The chemical problem at this site is to cover a long strip of exposed, leucine-rich helix while accommodating the polar and charged side chains scattered along it. The target is a bHLH domain-containing protein from flowering plants (Mesangiospermae), and the binder is a helical miniprotein of 91 residues. All structures and effects on binding here are computed predictions, not measurements.

Target sequence: MSSRRSRSRQQSGTSRITDDQITDLVSKLQQLLPELRNRRSDKVSAAKVLQETCNYIRNLNTEADDLSERLSELLATTDTAQAALIRSLLMQ

Starting binder: MSKKRRIARIYRFMKKRGRWFFVNTLGDQLKKIDKAVDKIDKSGGSEEEKRKAKRELARKKRKKFRKVKKANDEALEELKEIKEEVEKEDD

Every change is made in the binder, and each variant is compared with the parent sequence, the best design up to that point.

Binder I7, in helix 1, grazes target I22 and L25, while A58, in helix 3, rests against target L71 and L75. Does I7Y+A58P sacrifice predicted binding strength?

Result: Yes, a great deal, and the model cannot place the variant reliably. Proline lacks the backbone hydrogen that a helix needs, which makes it a suspect, but the bulkier tyrosine could also contribute.

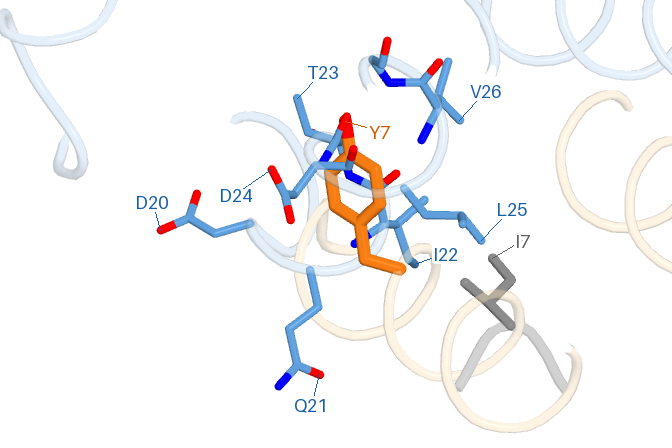
I7Y overlaid on the parent pose near target I22 and L25, with the old side chain gray, the new one orange and target residues blue. Dashes in these pictures mark polar contacts in a single prediction; the text goes by what most predictions agree on, which may be fewer bonds.

Binder I10, in helix 1, lightly touches target L25. How does I10L compare with the parent sequence in predicted affinity?

Result: It falls short. Leucine makes the same faint contact, so the contacts leave the loss unexplained.

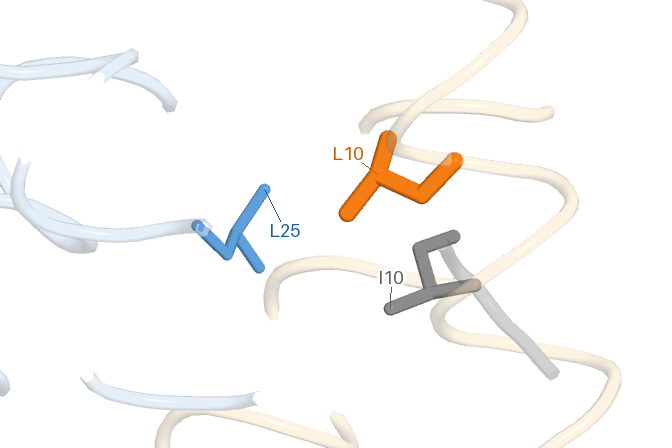
I10L beside target L25.

Binder K80, in helix 3, lies close to the like charge of target R58. Does K80E lose or gain affinity?

Result: It gains predicted affinity and becomes the parent sequence. Glutamate forms a salt bridge with R58, so the likely reason is that attraction replaces repulsion.

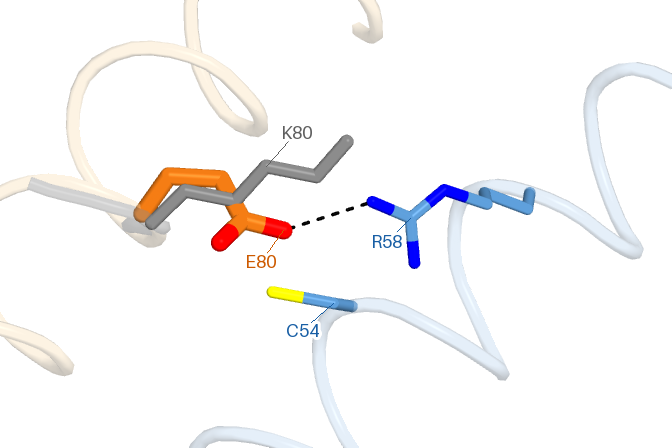
K80E with target C54 and R58.

Binder L79, in helix 3, sits against target T53 and C54. Is L79E worth synthesizing if the goal is tighter binding?

Result: No, it is predicted to bind far worse, with no dependable pose. Burying a carboxylate here probably costs it its surrounding water without supplying a positive partner.

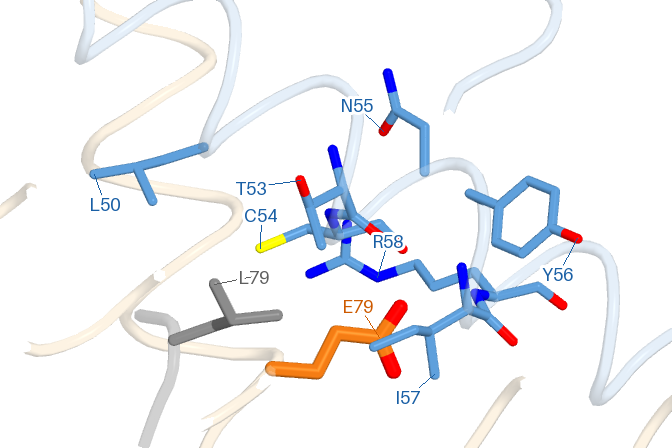
L79E overlaid on the parent pose near target T53 and C54.

Binder M14, in helix 1, nestles among target L29, T53, Y56 and I57, and A58 meets target L71 and L75. Does M14F+A58I strengthen the hold on the target?

Result: No, predicted binding weakens. I58 keeps both leucines, while F14 trades target Y56 for L32. The pose shifts, and binder K4, A8 and I10 lose contacts. A rigid ring may fit less well than flexible methionine, though the two changes cannot be separated.

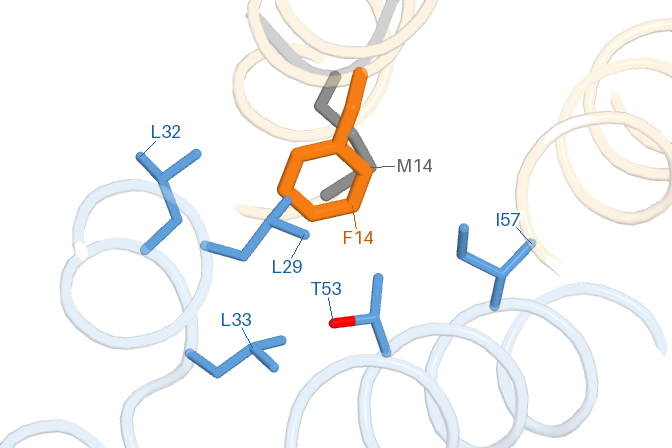
M14F with target L29, L32, L33, T53 and I57, the old binder overlaid on the new pose.

Binder R55, in helix 3, leans on target L75. Would R55I be a stronger or a weaker candidate?

Result: Neither; it is predicted to be about equivalent and is not kept. Isoleucine still meets L75, suggesting that arginine's hydrocarbon stem already does this job. Binder R51 and A58 each lose a contact.

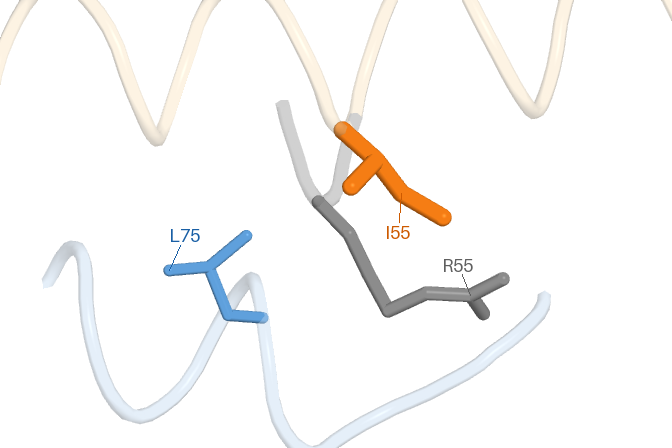
R55I beside target L75.

Binder F13, in helix 1, brushes target I57, and the terminal D91 has no lasting target contact. Does F13T+D91E sacrifice binding strength?

Result: Yes, the prediction is weaker. Neither new residue holds the target. Binder I7 gains target I22, but I10 and M14 leave target L29 and K4 loses its hydrogen bond. The ring may help position helix 1, although its removal is not tested alone.

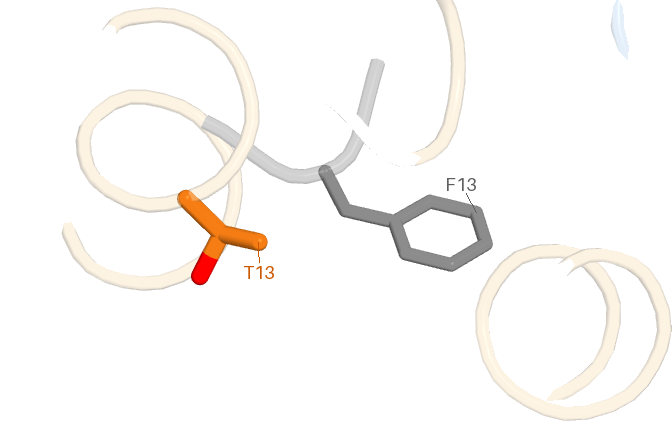
F13T, the old binder overlaid on the new pose, with no target residue close enough to draw.

Binder K4, in helix 1, touches target Q21 and I22 and hydrogen-bonds to Q21. Binder N72, in helix 3, touches target I57 and N61 and hydrogen-bonds to N61. How does K4I+N72T compare with the parent sequence?

Result: Its predicted affinity falls far short. Both positions keep their packing, and I4 adds target T18, but both hydrogen bonds disappear. Isoleucine cannot form one with its side chain, and threonine may be too short. Either change could be responsible.

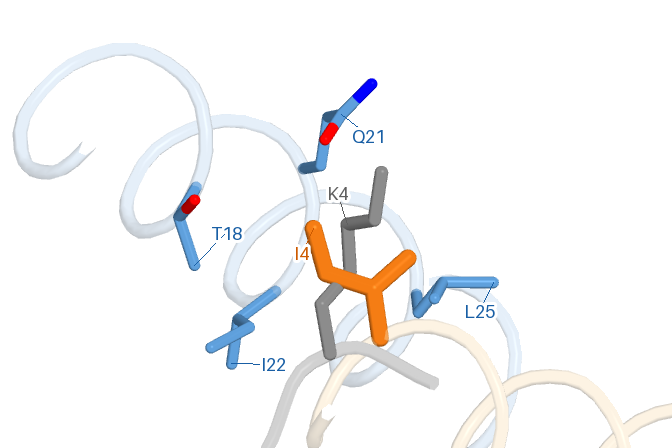
K4I with target T18, Q21, I22 and L25.

Binder K3, in helix 1, skims target I22, and D73, in helix 3, hydrogen-bonds to target N61. Does K3I+D73N lose or gain affinity?

Result: It gains predicted affinity, and both changes are carried forward. The two positions keep their contacts, and binder I82 now packs against target L50. A neutral amide may suit N61 better, or isoleucine may suit the nonpolar I22; the pair does not reveal which.

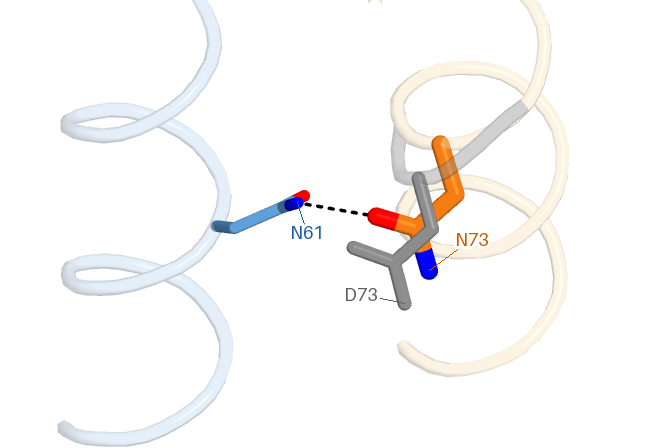
D73N beside target N61.

Binder A75, in helix 3, just reaches target I57. Is A75S worth making for tighter binding?

Result: No, it is expected to bind far worse. Serine keeps the faint contact, while binder I10 and K69 lose contacts and L26 gains one. A hydroxyl may be unwelcome in this nonpolar spot, and serine favors helices less than alanine does, but the contacts hardly explain so large a loss.

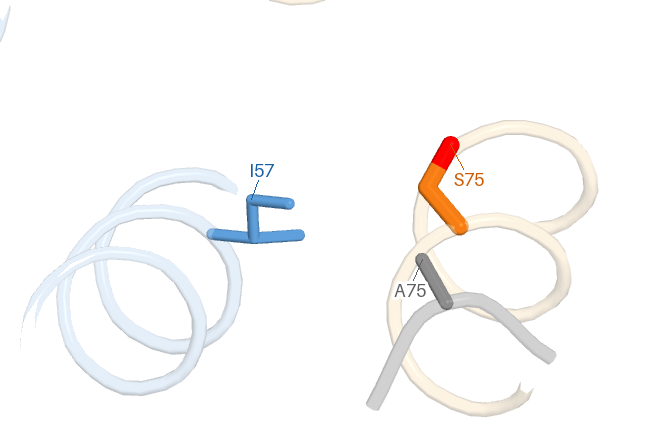
A75S beside target I57.

Binder K4 still hydrogen-bonds to target Q21 and lies against Q21 and I22. Does K4R strengthen the binder's grip?

Result: No, predicted binding stays roughly level, and lysine remains. Arginine touches Q21 but gives up the hydrogen bond and I22. That bond therefore seems dispensable, at least with another long, positive side chain in place.

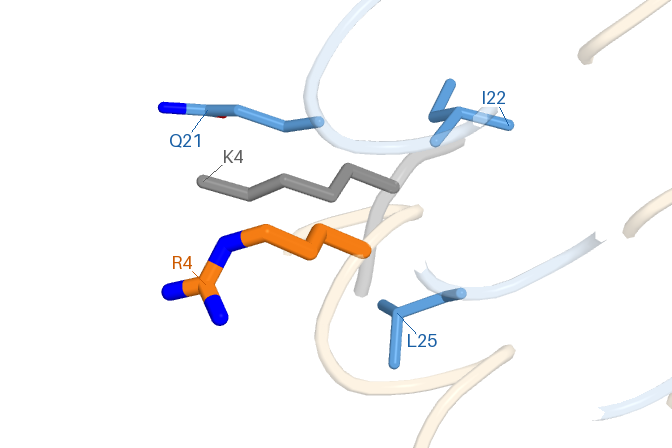
K4R with target Q21, I22 and L25.

In helix 1, binder I3 grazes target I22, and F21 covers target L60 and E63. Would I3K+F21P be a stronger or a weaker candidate?

Result: Far weaker, the model suggests. Neither new residue keeps a stable contact, although binder F22 takes up L60. Proline removes the ring and may distort the helix, but the return to K3 could share the blame.

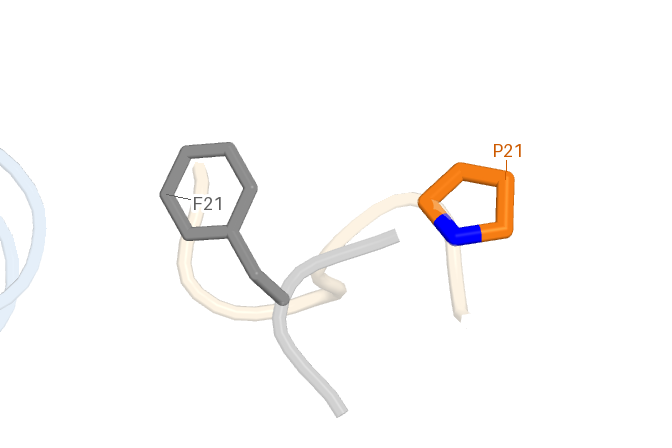
F21P, the old binder overlaid on the new pose, with no target residue near enough to show.

Binder F13 now rests on target I57, and R62, in helix 3, hydrogen-bonds to target S72. Does F13L+R62F sacrifice binding strength?

Result: Yes, the predicted loss is large. L13 lets go of the target, while F62 exchanges the hydrogen bond for packing against target S68, L71 and L90. Binder I10 and K69 also lose contacts. The new nonpolar packing apparently cannot compensate, whichever change does the damage.

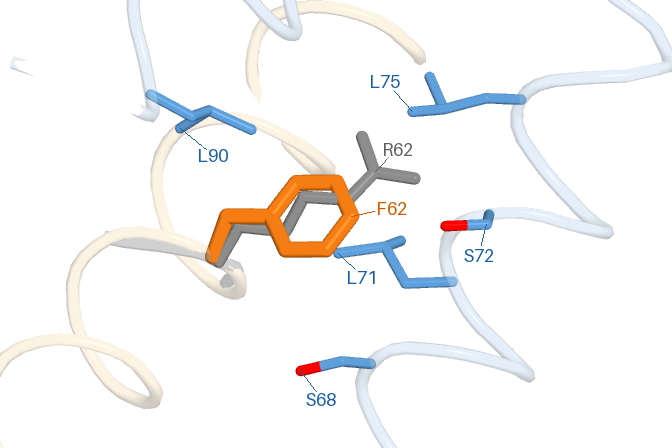
R62F with target S68, L71, S72, L75 and L90, the old binder overlaid on the new pose.

Binder I3 lies at the edge of target I22, and I82, in helix 3, meets target L50. How does I3K+I82W compare with the parent sequence?

Result: It falls far short in predicted affinity. W82 still meets L50, but K3 loses touch, and binder A8, I10 and M14 each lose a contact. Tryptophan's bulk may push helix 1 out of place, though its effect is not isolated.

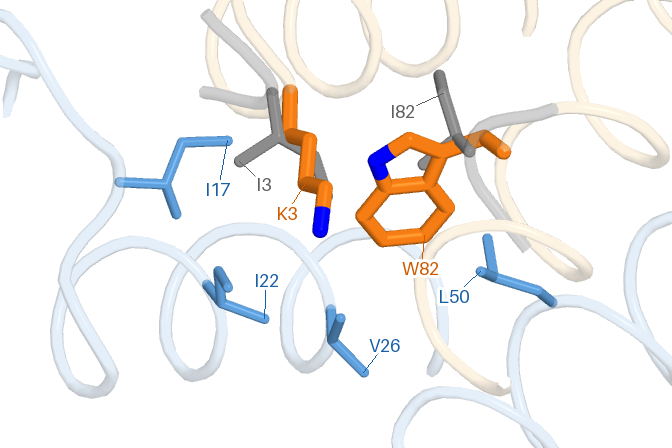
I82W and I3K with target I17, I22, V26 and L50.

Binder K83, in helix 3, lies along target L50 and Q51 and hydrogen-bonds to Q51. Does K83A lose or gain affinity?

Result: It loses predicted affinity. Alanine scarcely reaches L50 and leaves Q51, although binder L79 picks up L50. Lysine probably serves twice here, packing with its stem and hydrogen-bonding with its tip.

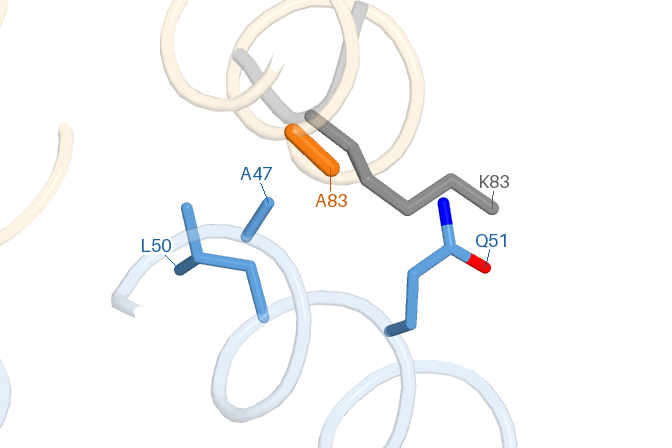
K83A with target A47, L50 and Q51.

Binder F21 contacts target L60 and E63, while K67, in helix 3, has no regular target partner. Is F21L+K67E worth synthesizing for tighter binding?

Result: Probably not; predicted binding looks unchanged, and the parent sequence stands. L21 keeps L60 but loses E63, and E67 stays off the interface. Position 21 seems able to manage without an aromatic ring.

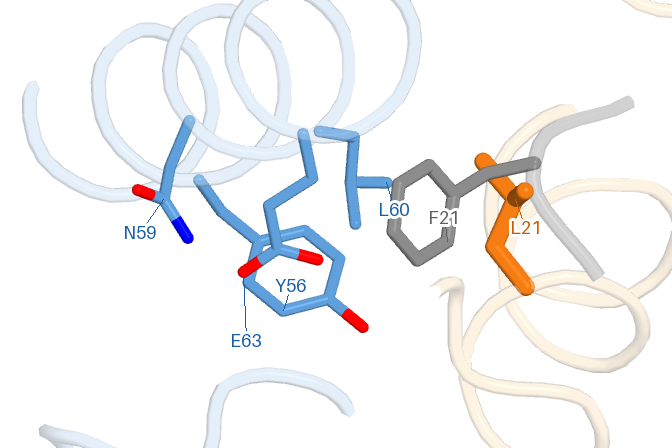
F21L with target Y56, N59, L60 and E63.

Binder L26, in helix 2, packs against target L67, and K61, in helix 3, brushes target L71. Does L26K+K61D strengthen the hold on the target?

Result: Yes, predicted binding strengthens, and this becomes the parent sequence. K26 keeps L67 and adds target L90, while D61 still brushes L71. Binder L30 gains target R87 and M91, and I33 gains target L75, though K69 loses target A64. Helix 2 seems to sit better against the target's C-terminal end, but neither change can be credited alone.

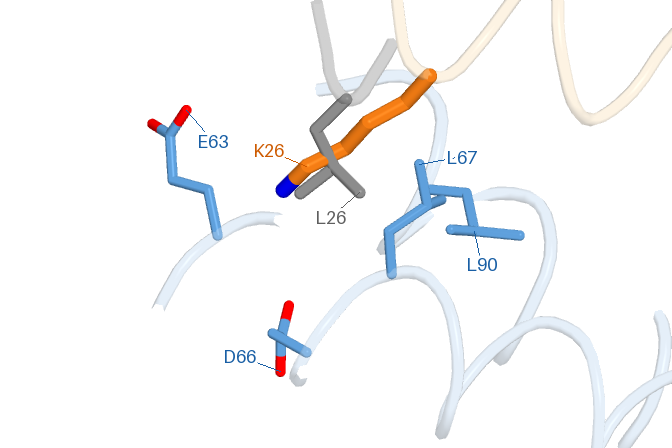
L26K with target E63, D66, L67 and L90.

Binder F13 lightly contacts target I57, and I82 rests on target L50. Would F13L+I82L be a stronger or a weaker candidate?

Result: Weaker, by prediction. L82 keeps L50, but L13 loses the target and the pose shifts. Binder I3 and I7 gain contacts as K4, A8 and I10 lose them. Every variant replacing F13 separates binder I10 from target L29, suggesting a supporting role for the ring, though each carries a second change.

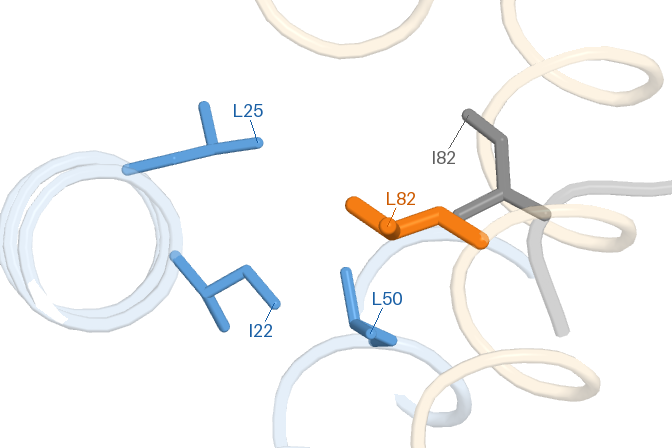
I82L with target I22, L25 and L50.

Binder E87, late in helix 3, only grazes target A47. Does E87A sacrifice binding strength?

Result: No, predicted strength is preserved, but the change is not kept. Alanine loses a marginal contact that probably contributes little.

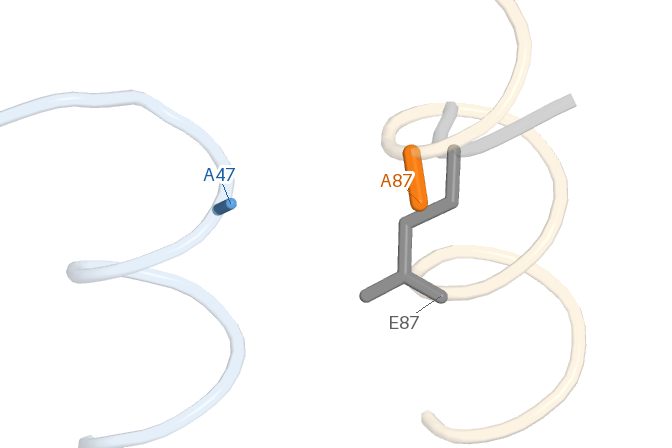
E87A beside target A47.

The best design overall carries K3I+L26K+K61D+D73N+K80E. It is predicted to bind far better than the starting binder, with a confidently modelled interface.

Final binder: MSIKRRIARIYRFMKKRGRWFFVNTKGDQLKKIDKAVDKIDKSGGSEEEKRKAKRELARKDRKKFRKVKKANNEALEELEEIKEEVEKEDD

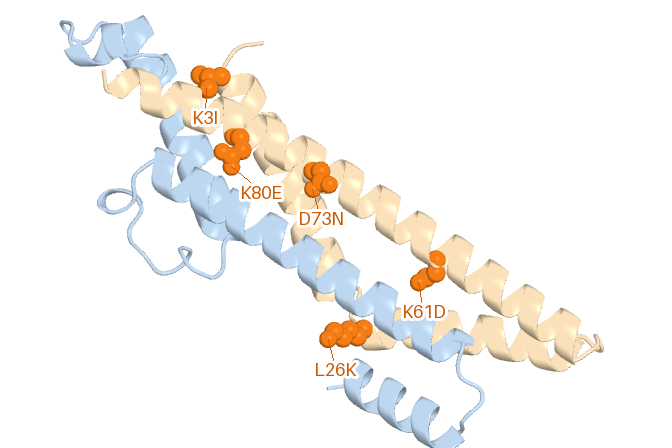
The final complex, with the target pale blue, the binder pale orange and side chains that differ from the start as orange spheres.

The predictions favor a binder that keeps nonpolar cover along the target's helices: M14 among target L29, T53, Y56 and I57, phenylalanine or leucine at 21 on target L60, F65 on target L67 and L71, and L76, L79 and I82 along the stretch from target L50 to R58. Helix 2 extends that cover toward target L90 and M91. Binder I10, A75 and probably F13 are best retained, however slight their contacts can look.

Among polar contacts, the predictions most clearly favor glutamate at 80 opposite target R58 and a long hydrogen-bond donor at 83 for target Q51. Less directly, they support N72 and N73 at target N61, and R62 at target S72. Positions 55 and 87 tolerate the replacements tried, and position 4 accepts arginine. They argue against a positive charge facing target R58, a carboxylate at 79 and serine at 75 and, on the evidence of paired changes only, against proline within the helices or bulkier side chains at 14, 58 and 82.